Client: What are the target and the starting design?

Consultant: The target is a glutamine amidotransferase from Actinomycetes, possibly a single domain of it: MLVVDFGAQYAQLIARRIREARVFSEVVPHTAAIEEIRARNPLALVLSGGPASVYAEGAPRLDPALFDLGLPVFGICYGFQAMAQALGGTVAHTGTSEYGRTELKVLGGELHSGLPDVQPVWMSHGDAVTAAPEGFDVVASSAGAAVAAFEAADRRLAGVQYHPEVMHTPHGQQVLSRFLHDFAGIGGSGRPPTLPVR

The starting design is an 81-residue minibinder: RRLLDPFQTDDPKLARARERFSDKFDALPPDPTLDEAQRVHNEVLREAYRIASSEDEFERLANALMEMHAAVMKEAVRRNQ

Predicted starting complex, target first:
């Protein structure tokens, strides 16, 4: 699978977490053409964090055609906001920002199922998604982000405003693993089974 | 202790890097814009990736940077209240 790098080496932490979920990954720059991505035949995409705002001059843009490739896509922080904007959602400066340990409320969805309804996550955002794209369910919130996660399970598209790849988000590895294995349907491939029979 | 405790590494370059990274955040104005603080964070994160000799070292530096960035932004929010 591919991790799309928006220029802030968060892609490297994400790639490590994907390998820990026993999935092979490669990092590609956000400037990679859609045809280059398709030619690599990836099983899924993860969109990294990095820039502060989707509205800044020179901010990396996300081509909406990426979401028409029929690939599962998971957006993280900036990648979450770029996904929302590209698909017709709303990103705005709300006057409330979140930096550091933040309480996440799980509202539903597949990726947080069975995890604590209230849990700590690491935030680093000034802007927030204020409206999810059409066809997406809002599945988590925080005090500064009414839309802190969303899912369109029928399209296998999802994202989170928080950082699941860092140690300060204790359940983040579980969320990433659920995206890869359950949401995207990718099998593990880095280790032999330890219990091949019951 | 923090993940990037200098006493947990045999490489004094990491201790110097953490100090230099802290200095870059301290050089920000007291009420930095979102973009100003994020630019410093991203610059420092790229440098951390270049100097780290392993993924463990990179992750330790990255986690410390996230804490430094959060501390700067929390203080800026507090000052503007």
């Amino acid at each position: 699978m591919l991790v799309v790098d928006f220029g802030a080496q968060y892609a490297q932490l994400i790639a490590r977490r994907i390998r820990e979920a026993r999935v092979f990954s490669e990092v590609v720059p956000h400037t990679a053409a859609i045809e280059e991505i398709r030619a690599r035949n990836p099983l899924a995409l993860v969109l990294s964090g990095g820039p502060a705002s989707v509205y800044a001059e020179g901010a990396p843009r996300l081509d909406p055609a990426l979401f028409d490739l029929g690939l599962p896509v998971f957006g993280i922080c900036y990648g979450f906001q770029a996904m929302a904007q590209a698909l017709g959602g709303t990103v705005a400066h709300t006057g409330t920002s979140e930096y550091g340990r933040t309480e996440l409320k799980v509202l539903g969805g597949e990726l947080h199922s069975g995890l604590p309804d209230v849990q700590p996550v690491w935030m680093s955002h000034g802007d927030a998604v204020t409206a999810a794209p059409e066809g997406f369910d809002v599945v988590a919130s925080s005090a500064g982000a009414a839309v802190a996660a969303f899912e369109a399970a029928d399209r296998r598209l999802a994202g989170v405003q928080y950082h699941p790849e860092v140690m300060h988000t204790p359940h983040g590895q579980q969320v990433l693993s659920r995206f890869l294995h359950d949401f995207a349907g990718i099998g593990g491939s880095g280790r032999p089974p330890t219990l091949p029979v019951r | 202790r923090r993940l990037l405790d200098p006493f947990q590494t045999d490489d004094p370059k990491l201790a110097r890097a953490r100090e230099r990274f802290s200095d870059k955040f301290d050089a920000l104005p007291p009420d930095p814009t979102l973009d100003e603080a994020q630019r410093v964070h991203n610059e420092v994160l790229r440098e951390a990736y270049r100097i780290a000799s392993s993924e463990d070292e990179f992750e330790r530096l990255a986690n410390a940077l996230m804490e430094m960035h959060a501390a700067v932004m929390k203080e800026a929010v507090r000052r503007n209240q």

Client: Where does the binder sit?

Consultant: Its second and third helices lie across a target helix bearing Y10, Q12, L13, R16, R17 and R19. The site also takes in the target's W122, on a strand, and loops around A8, G50, Y99, G126 and M167. All structures and binding changes here are computed, and none is confirmed by measurement. Each mutant is compared with the parent, meaning the best design so far.

Client: Evaluate N to Q at position 63: better predicted binder, worse, or equivalent?

Consultant: Equivalent. The binder's N63, on helix 3, rests against the target's M167 and H168, and Q does the same. This spot seems to accept either length of amide.

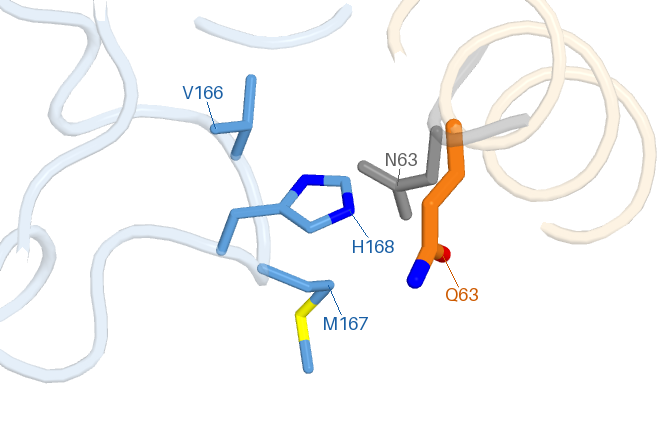
N to Q at position 63 beside V166, M167 and H168, with the old side chain gray, the new one orange and target residues blue. The close-ups each come from a single predicted structure, whose polar contacts are dashed; the text counts only contacts that most of the models share.

Client: Where does the mutant with M to I at position 73 land relative to the parent?

Consultant: On par, as predicted. Both side chains lean from helix 3 onto the target's Y99. A branched hydrophobe apparently covers that ring about as well as a flexible one.

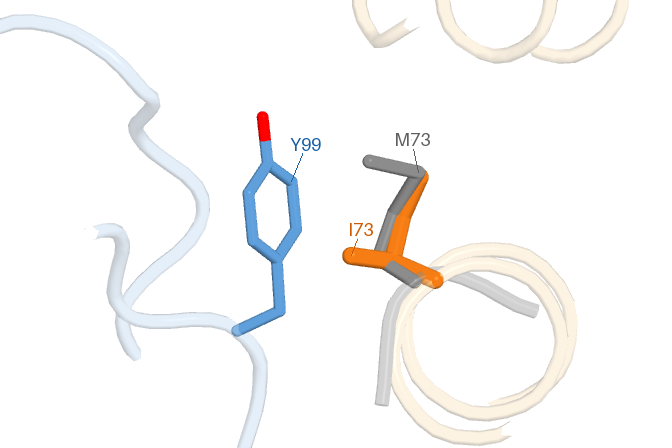
M to I at position 73, with the target's Y99.

Client: Tell me plainly whether Q to F at position 38 helps or harms predicted binding.

Consultant: Neither, really. Q38, on helix 2, hydrogen bonds to the target's G50 backbone and nestles against G50, P51 and A52. F gives up the bond and A52, but its ring against G50 and P51 may compensate.

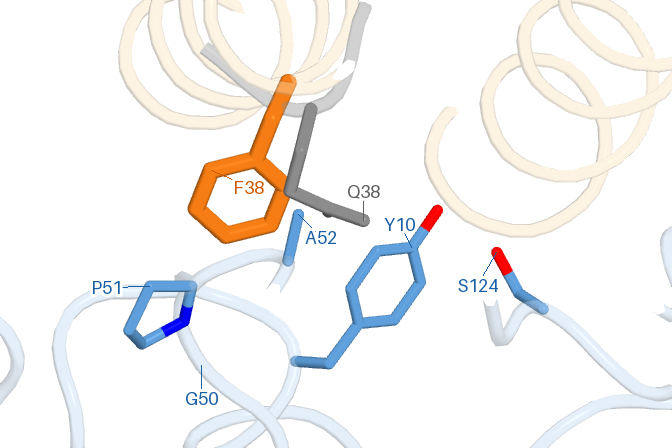
Q to F at position 38, with the target's Y10, G50, P51, A52 and S124.

Client: Does the mutant with E to L at position 59 lose affinity?

Consultant: Yes, it is predicted to. E59, on helix 3, touches the target's L13 and forms salt bridges with R16 and R17. L contacts R16 and M167 instead. It probably offers too little surface to make up for the lost charge pairing.

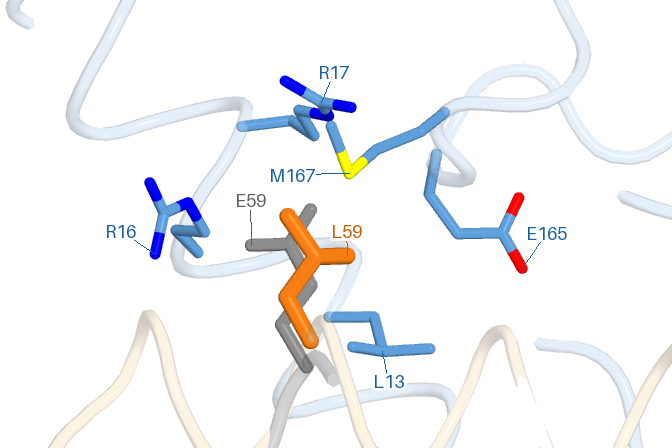
E to L at position 59, with the target's L13, R16, R17, E165 and M167.

Client: Evaluate H to R at position 69: better, worse, or equivalent?

Consultant: A worse binder, by prediction. H69, on helix 3, only grazes the target's Y99 and S124. R gains a hydrogen bond to S124, but elsewhere the binder's F58 leaves L13 and its M66 leaves V166. The new bond may not repay the cost of accommodating a long, charged side chain.

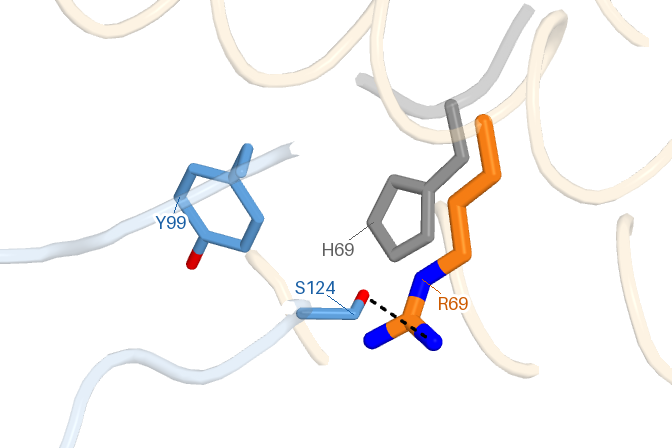
H to R at position 69, with the target's Y99 and S124.

Client: Where does V to I at position 77 land?

Consultant: Above the parent in predicted binding, so this mutant becomes the new parent. Both residues, near the end of helix 3, merely brush the target's S97. Elsewhere the binder's N63 gains a hydrogen bond to the M167 backbone, while F58 loses touch with L13. I generally suits a helix better than V, but the local contacts don't explain the gain.

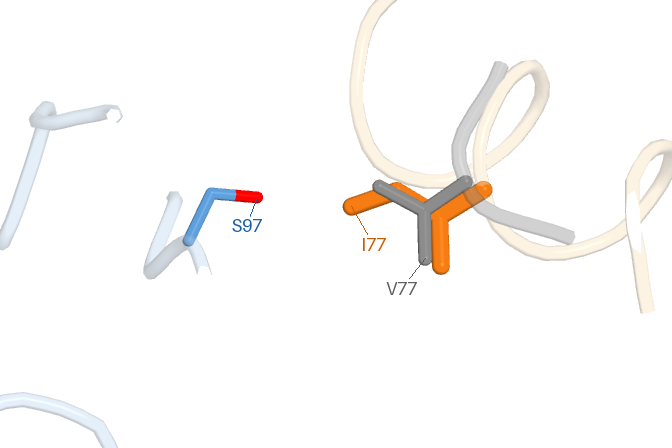
V to I at position 77, with the target's S97.

Client: Does Y to Q at position 49 help or harm?

Consultant: Neither, in the predictions. Y49, on helix 2, lies against the target's Q9 and Q12. Q lets go of Q9 but stays on Q12 and hydrogen bonds to it, which looks like an even trade of ring surface for polar pairing.

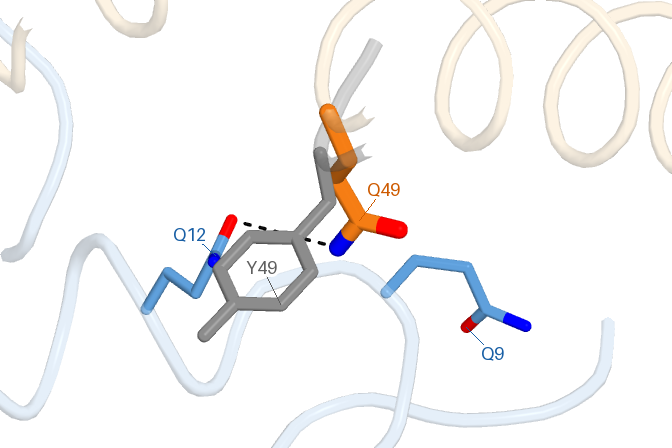
Y to Q at position 49, with the target's Q9 and Q12.

Client: Does L to N at position 45 cost affinity?

Consultant: No, it gains predicted affinity, and the mutation joins I77 in the parent. L45, on helix 2, sits against the target's A8, Q9 and Y10. N replaces that packing with a hydrogen bond to the A8 backbone, and the binder's Q38 and N42 now hydrogen bond to Y10. A small amide probably satisfies the backbone while letting its neighbours settle around Y10.

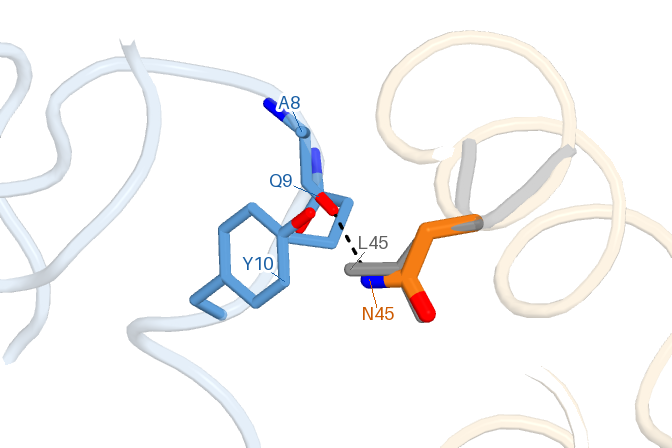
L to N at position 45, with the target's A8, Q9 and Y10.

Client: Evaluate F to W at position 58: better, worse, or equivalent?

Consultant: Worse, as computed. In this parent, F58 on helix 3 fits against the target's Q9, Q12 and L13. W keeps Q12 and L13 but loses Q9, and the binder's N42 loses its bond to Y10. The larger ring may be too bulky to sit the same way.

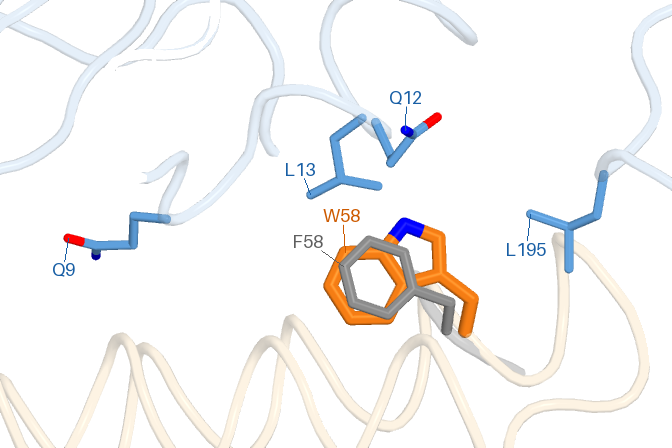
F to W at position 58, with the target's Q9, Q12, L13 and L195.

Client: Where does A to F at position 62 land?

Consultant: Level with the parent in the predictions. A62, on helix 3, touches the target's L13, and F reaches Y10 and V166 as well. However, the binder's Q38 comes away from G50 and A52, so the gains and losses may cancel.

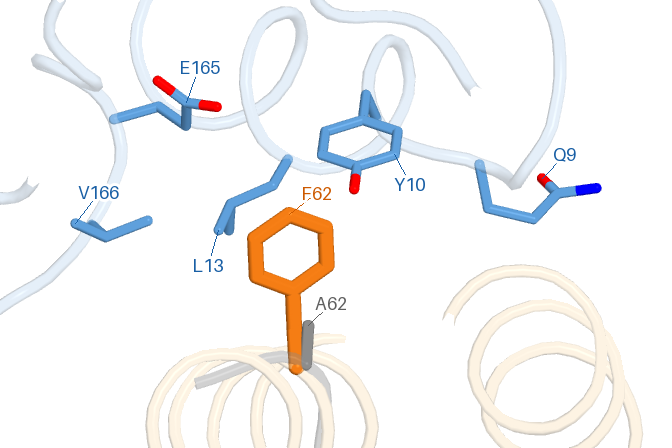
A to F at position 62, with the target's Q9, Y10, L13, E165 and V166.

Client: Tell me plainly whether D to H at position 35 helps or harms.

Consultant: Neither is expected. Both residues, early in helix 2, only skim the target's A52 and A56. With so little contact, dropping the negative charge seems to matter little.

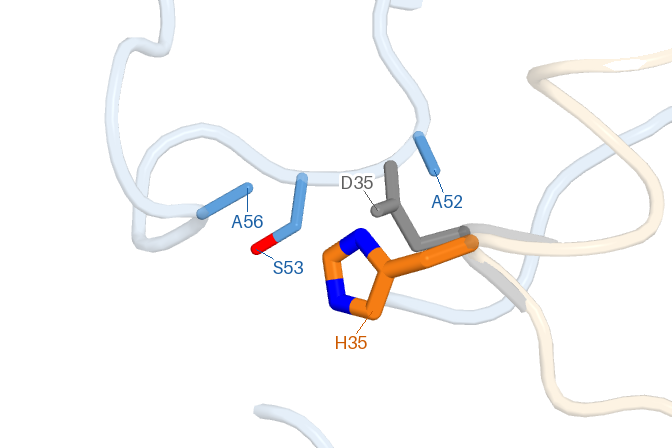
D to H at position 35, with the target's A52, S53 and A56.

Client: Does the mutant with M to Q at position 73 lose affinity?

Consultant: Yes, predicted affinity falls. Q still meets the target's Y99, but the binder's Q38 and N42 lose their bonds to Y10. Since I is tolerated here and the polar Q is not, Y99 probably prefers a hydrophobic partner.

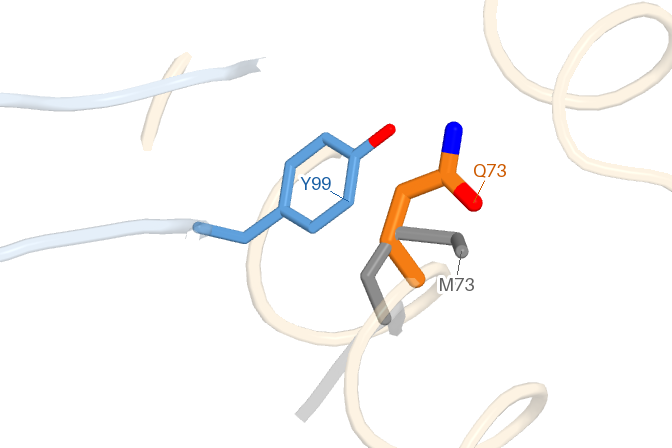
M to Q at position 73, with the target's Y99.

Client: Evaluate L to Y at position 34: better, worse, or equivalent?

Consultant: A worse predicted binder. L34, at the start of helix 2, tucks against the target's Y99 and G126. Y adds A52 and H125, but the binder's Q38, a turn away, loses its hydrogen bonds to Y10 and the G50 backbone. The ring may crowd this end of the helix out of position.

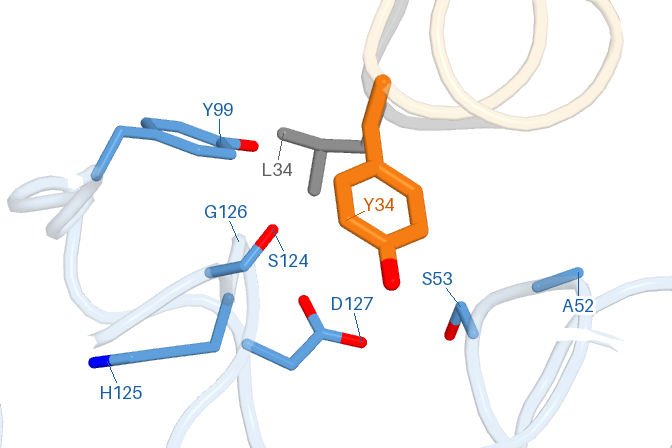
L to Y at position 34, with the target's A52, S53, Y99 and S124 through D127.

Client: Where does E to T at position 55 land?

Consultant: Far below the parent in predicted binding. E55, early in helix 3, forms a salt bridge with the target's R19, packs against R16 and hydrogen bonds to R16 through backbone. T keeps the R16 contacts but, being short and neutral, loses the salt bridge. That is the likeliest cause, though the binder's Q38 and N42 also lose their bonds to Y10.

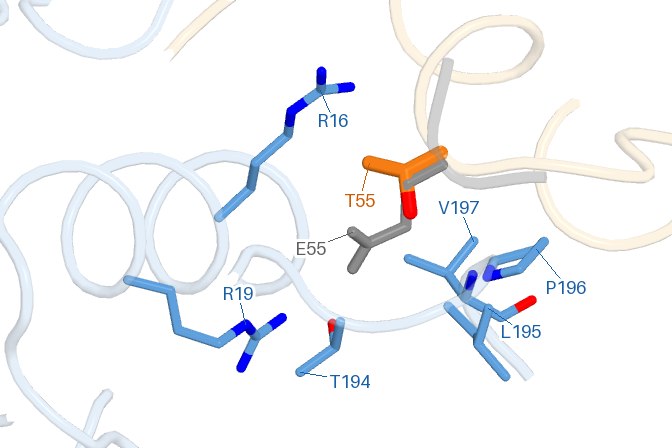
E to T at position 55, with the target's R16, R19 and T194 through V197.

Client: Does N to F at position 45 help or harm?

Consultant: It harms predicted binding. F packs against the target's Q9, Y10 and L13, but the bond to the A8 backbone goes, as do the bonds from the binder's Q38 and N42 to Y10. Both L and F trail N, suggesting that this spot values a small hydrogen bonder over hydrophobic bulk.

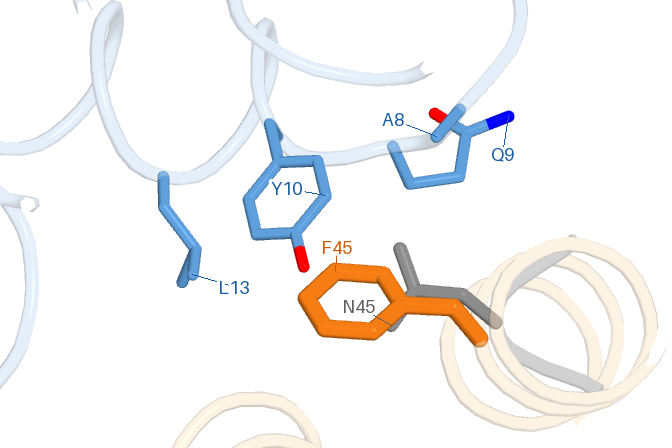
N to F at position 45, with the target's A8, Q9, Y10 and L13.

Client: Does I to V at position 77 cost affinity?

Consultant: Yes, by prediction. I77 lightly brushes the target's S97 and Y99, whereas V has no lasting contact. This reversal supports the earlier preference for I, now with N45 present, although such faint contacts leave the reason uncertain.

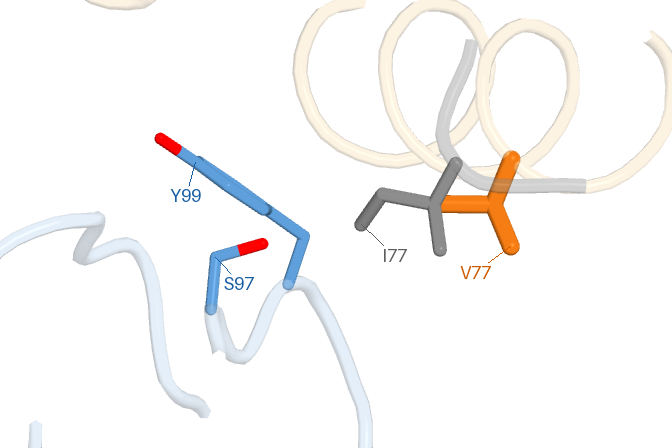
I to V at position 77, with the target's S97 and Y99.

Client: Evaluate E to F at position 59: better, worse, or equivalent?

Consultant: Equivalent, as computed. F forfeits the salt bridges to the target's R16 and R17, yet packs against those arginines, L13 and M167. A broad aromatic face, which can interact favorably with arginine, may compensate where L could not. The charge therefore looks replaceable here.

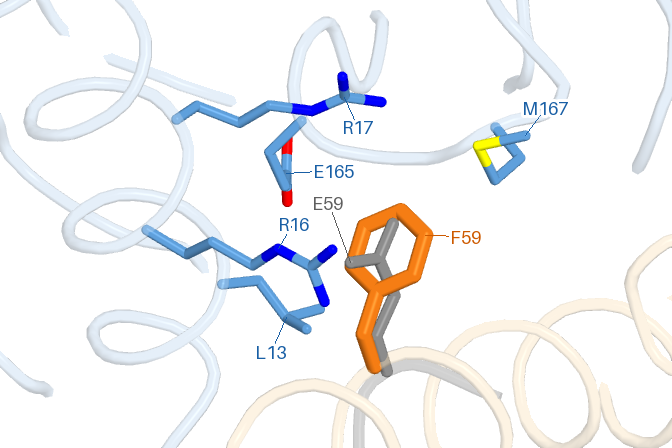
E to F at position 59, with the target's L13, R16, R17, E165 and M167.

Client: Which design is best overall?

Consultant: The one carrying V to I at position 77 and L to N at position 45. It is predicted to bind better than the start, with a confidently modelled interface: RRLLDPFQTDDPKLARARERFSDKFDALPPDPTLDEAQRVHNEVNREAYRIASSEDEFERLANALMEMHAAVMKEAIRRNQ

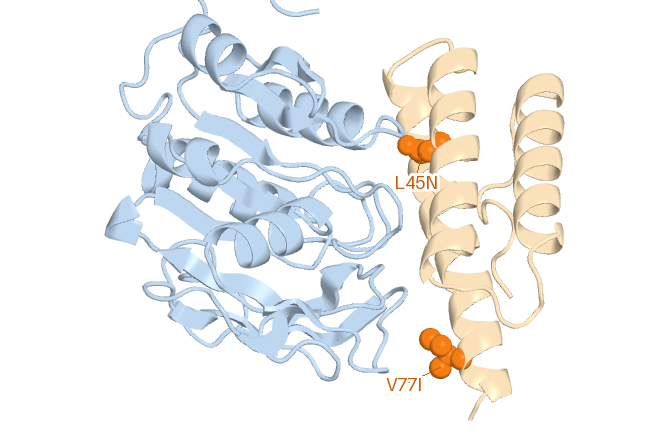
The whole final complex, with the target pale blue, the binder pale orange and the side chains that differ from the start as orange spheres.

Client: What does this target want from a binder?

Consultant: On helix 2, the predictions favor a polar network: N45 bonding to the target's A8 backbone, with Q38, H41 and N42 bonding to Y10. On helix 3, they favor an acid at 55 to pair with the target's R19, and either E or F at 59 against R16 and R17.

They also favor well-sized hydrophobes: L34 and M or I at 73 against the target's Y99, F58 against L13, and I over V at 77. The binder's D56 pairs with R16, and its M66, E67 and A70 cover the W122 region, but no mutant tests them. Binder positions 35, 38, 49, 62 and 63 each tolerate the substitution tried.

The predictions argue against T at 55, L or F at 45, L at 59, Q at 73, R at 69, and the bulkier Y at 34 or W at 58. Extra contact alone is a poor guide, especially when it comes at the expense of the hydrogen bonds around the target's Y10.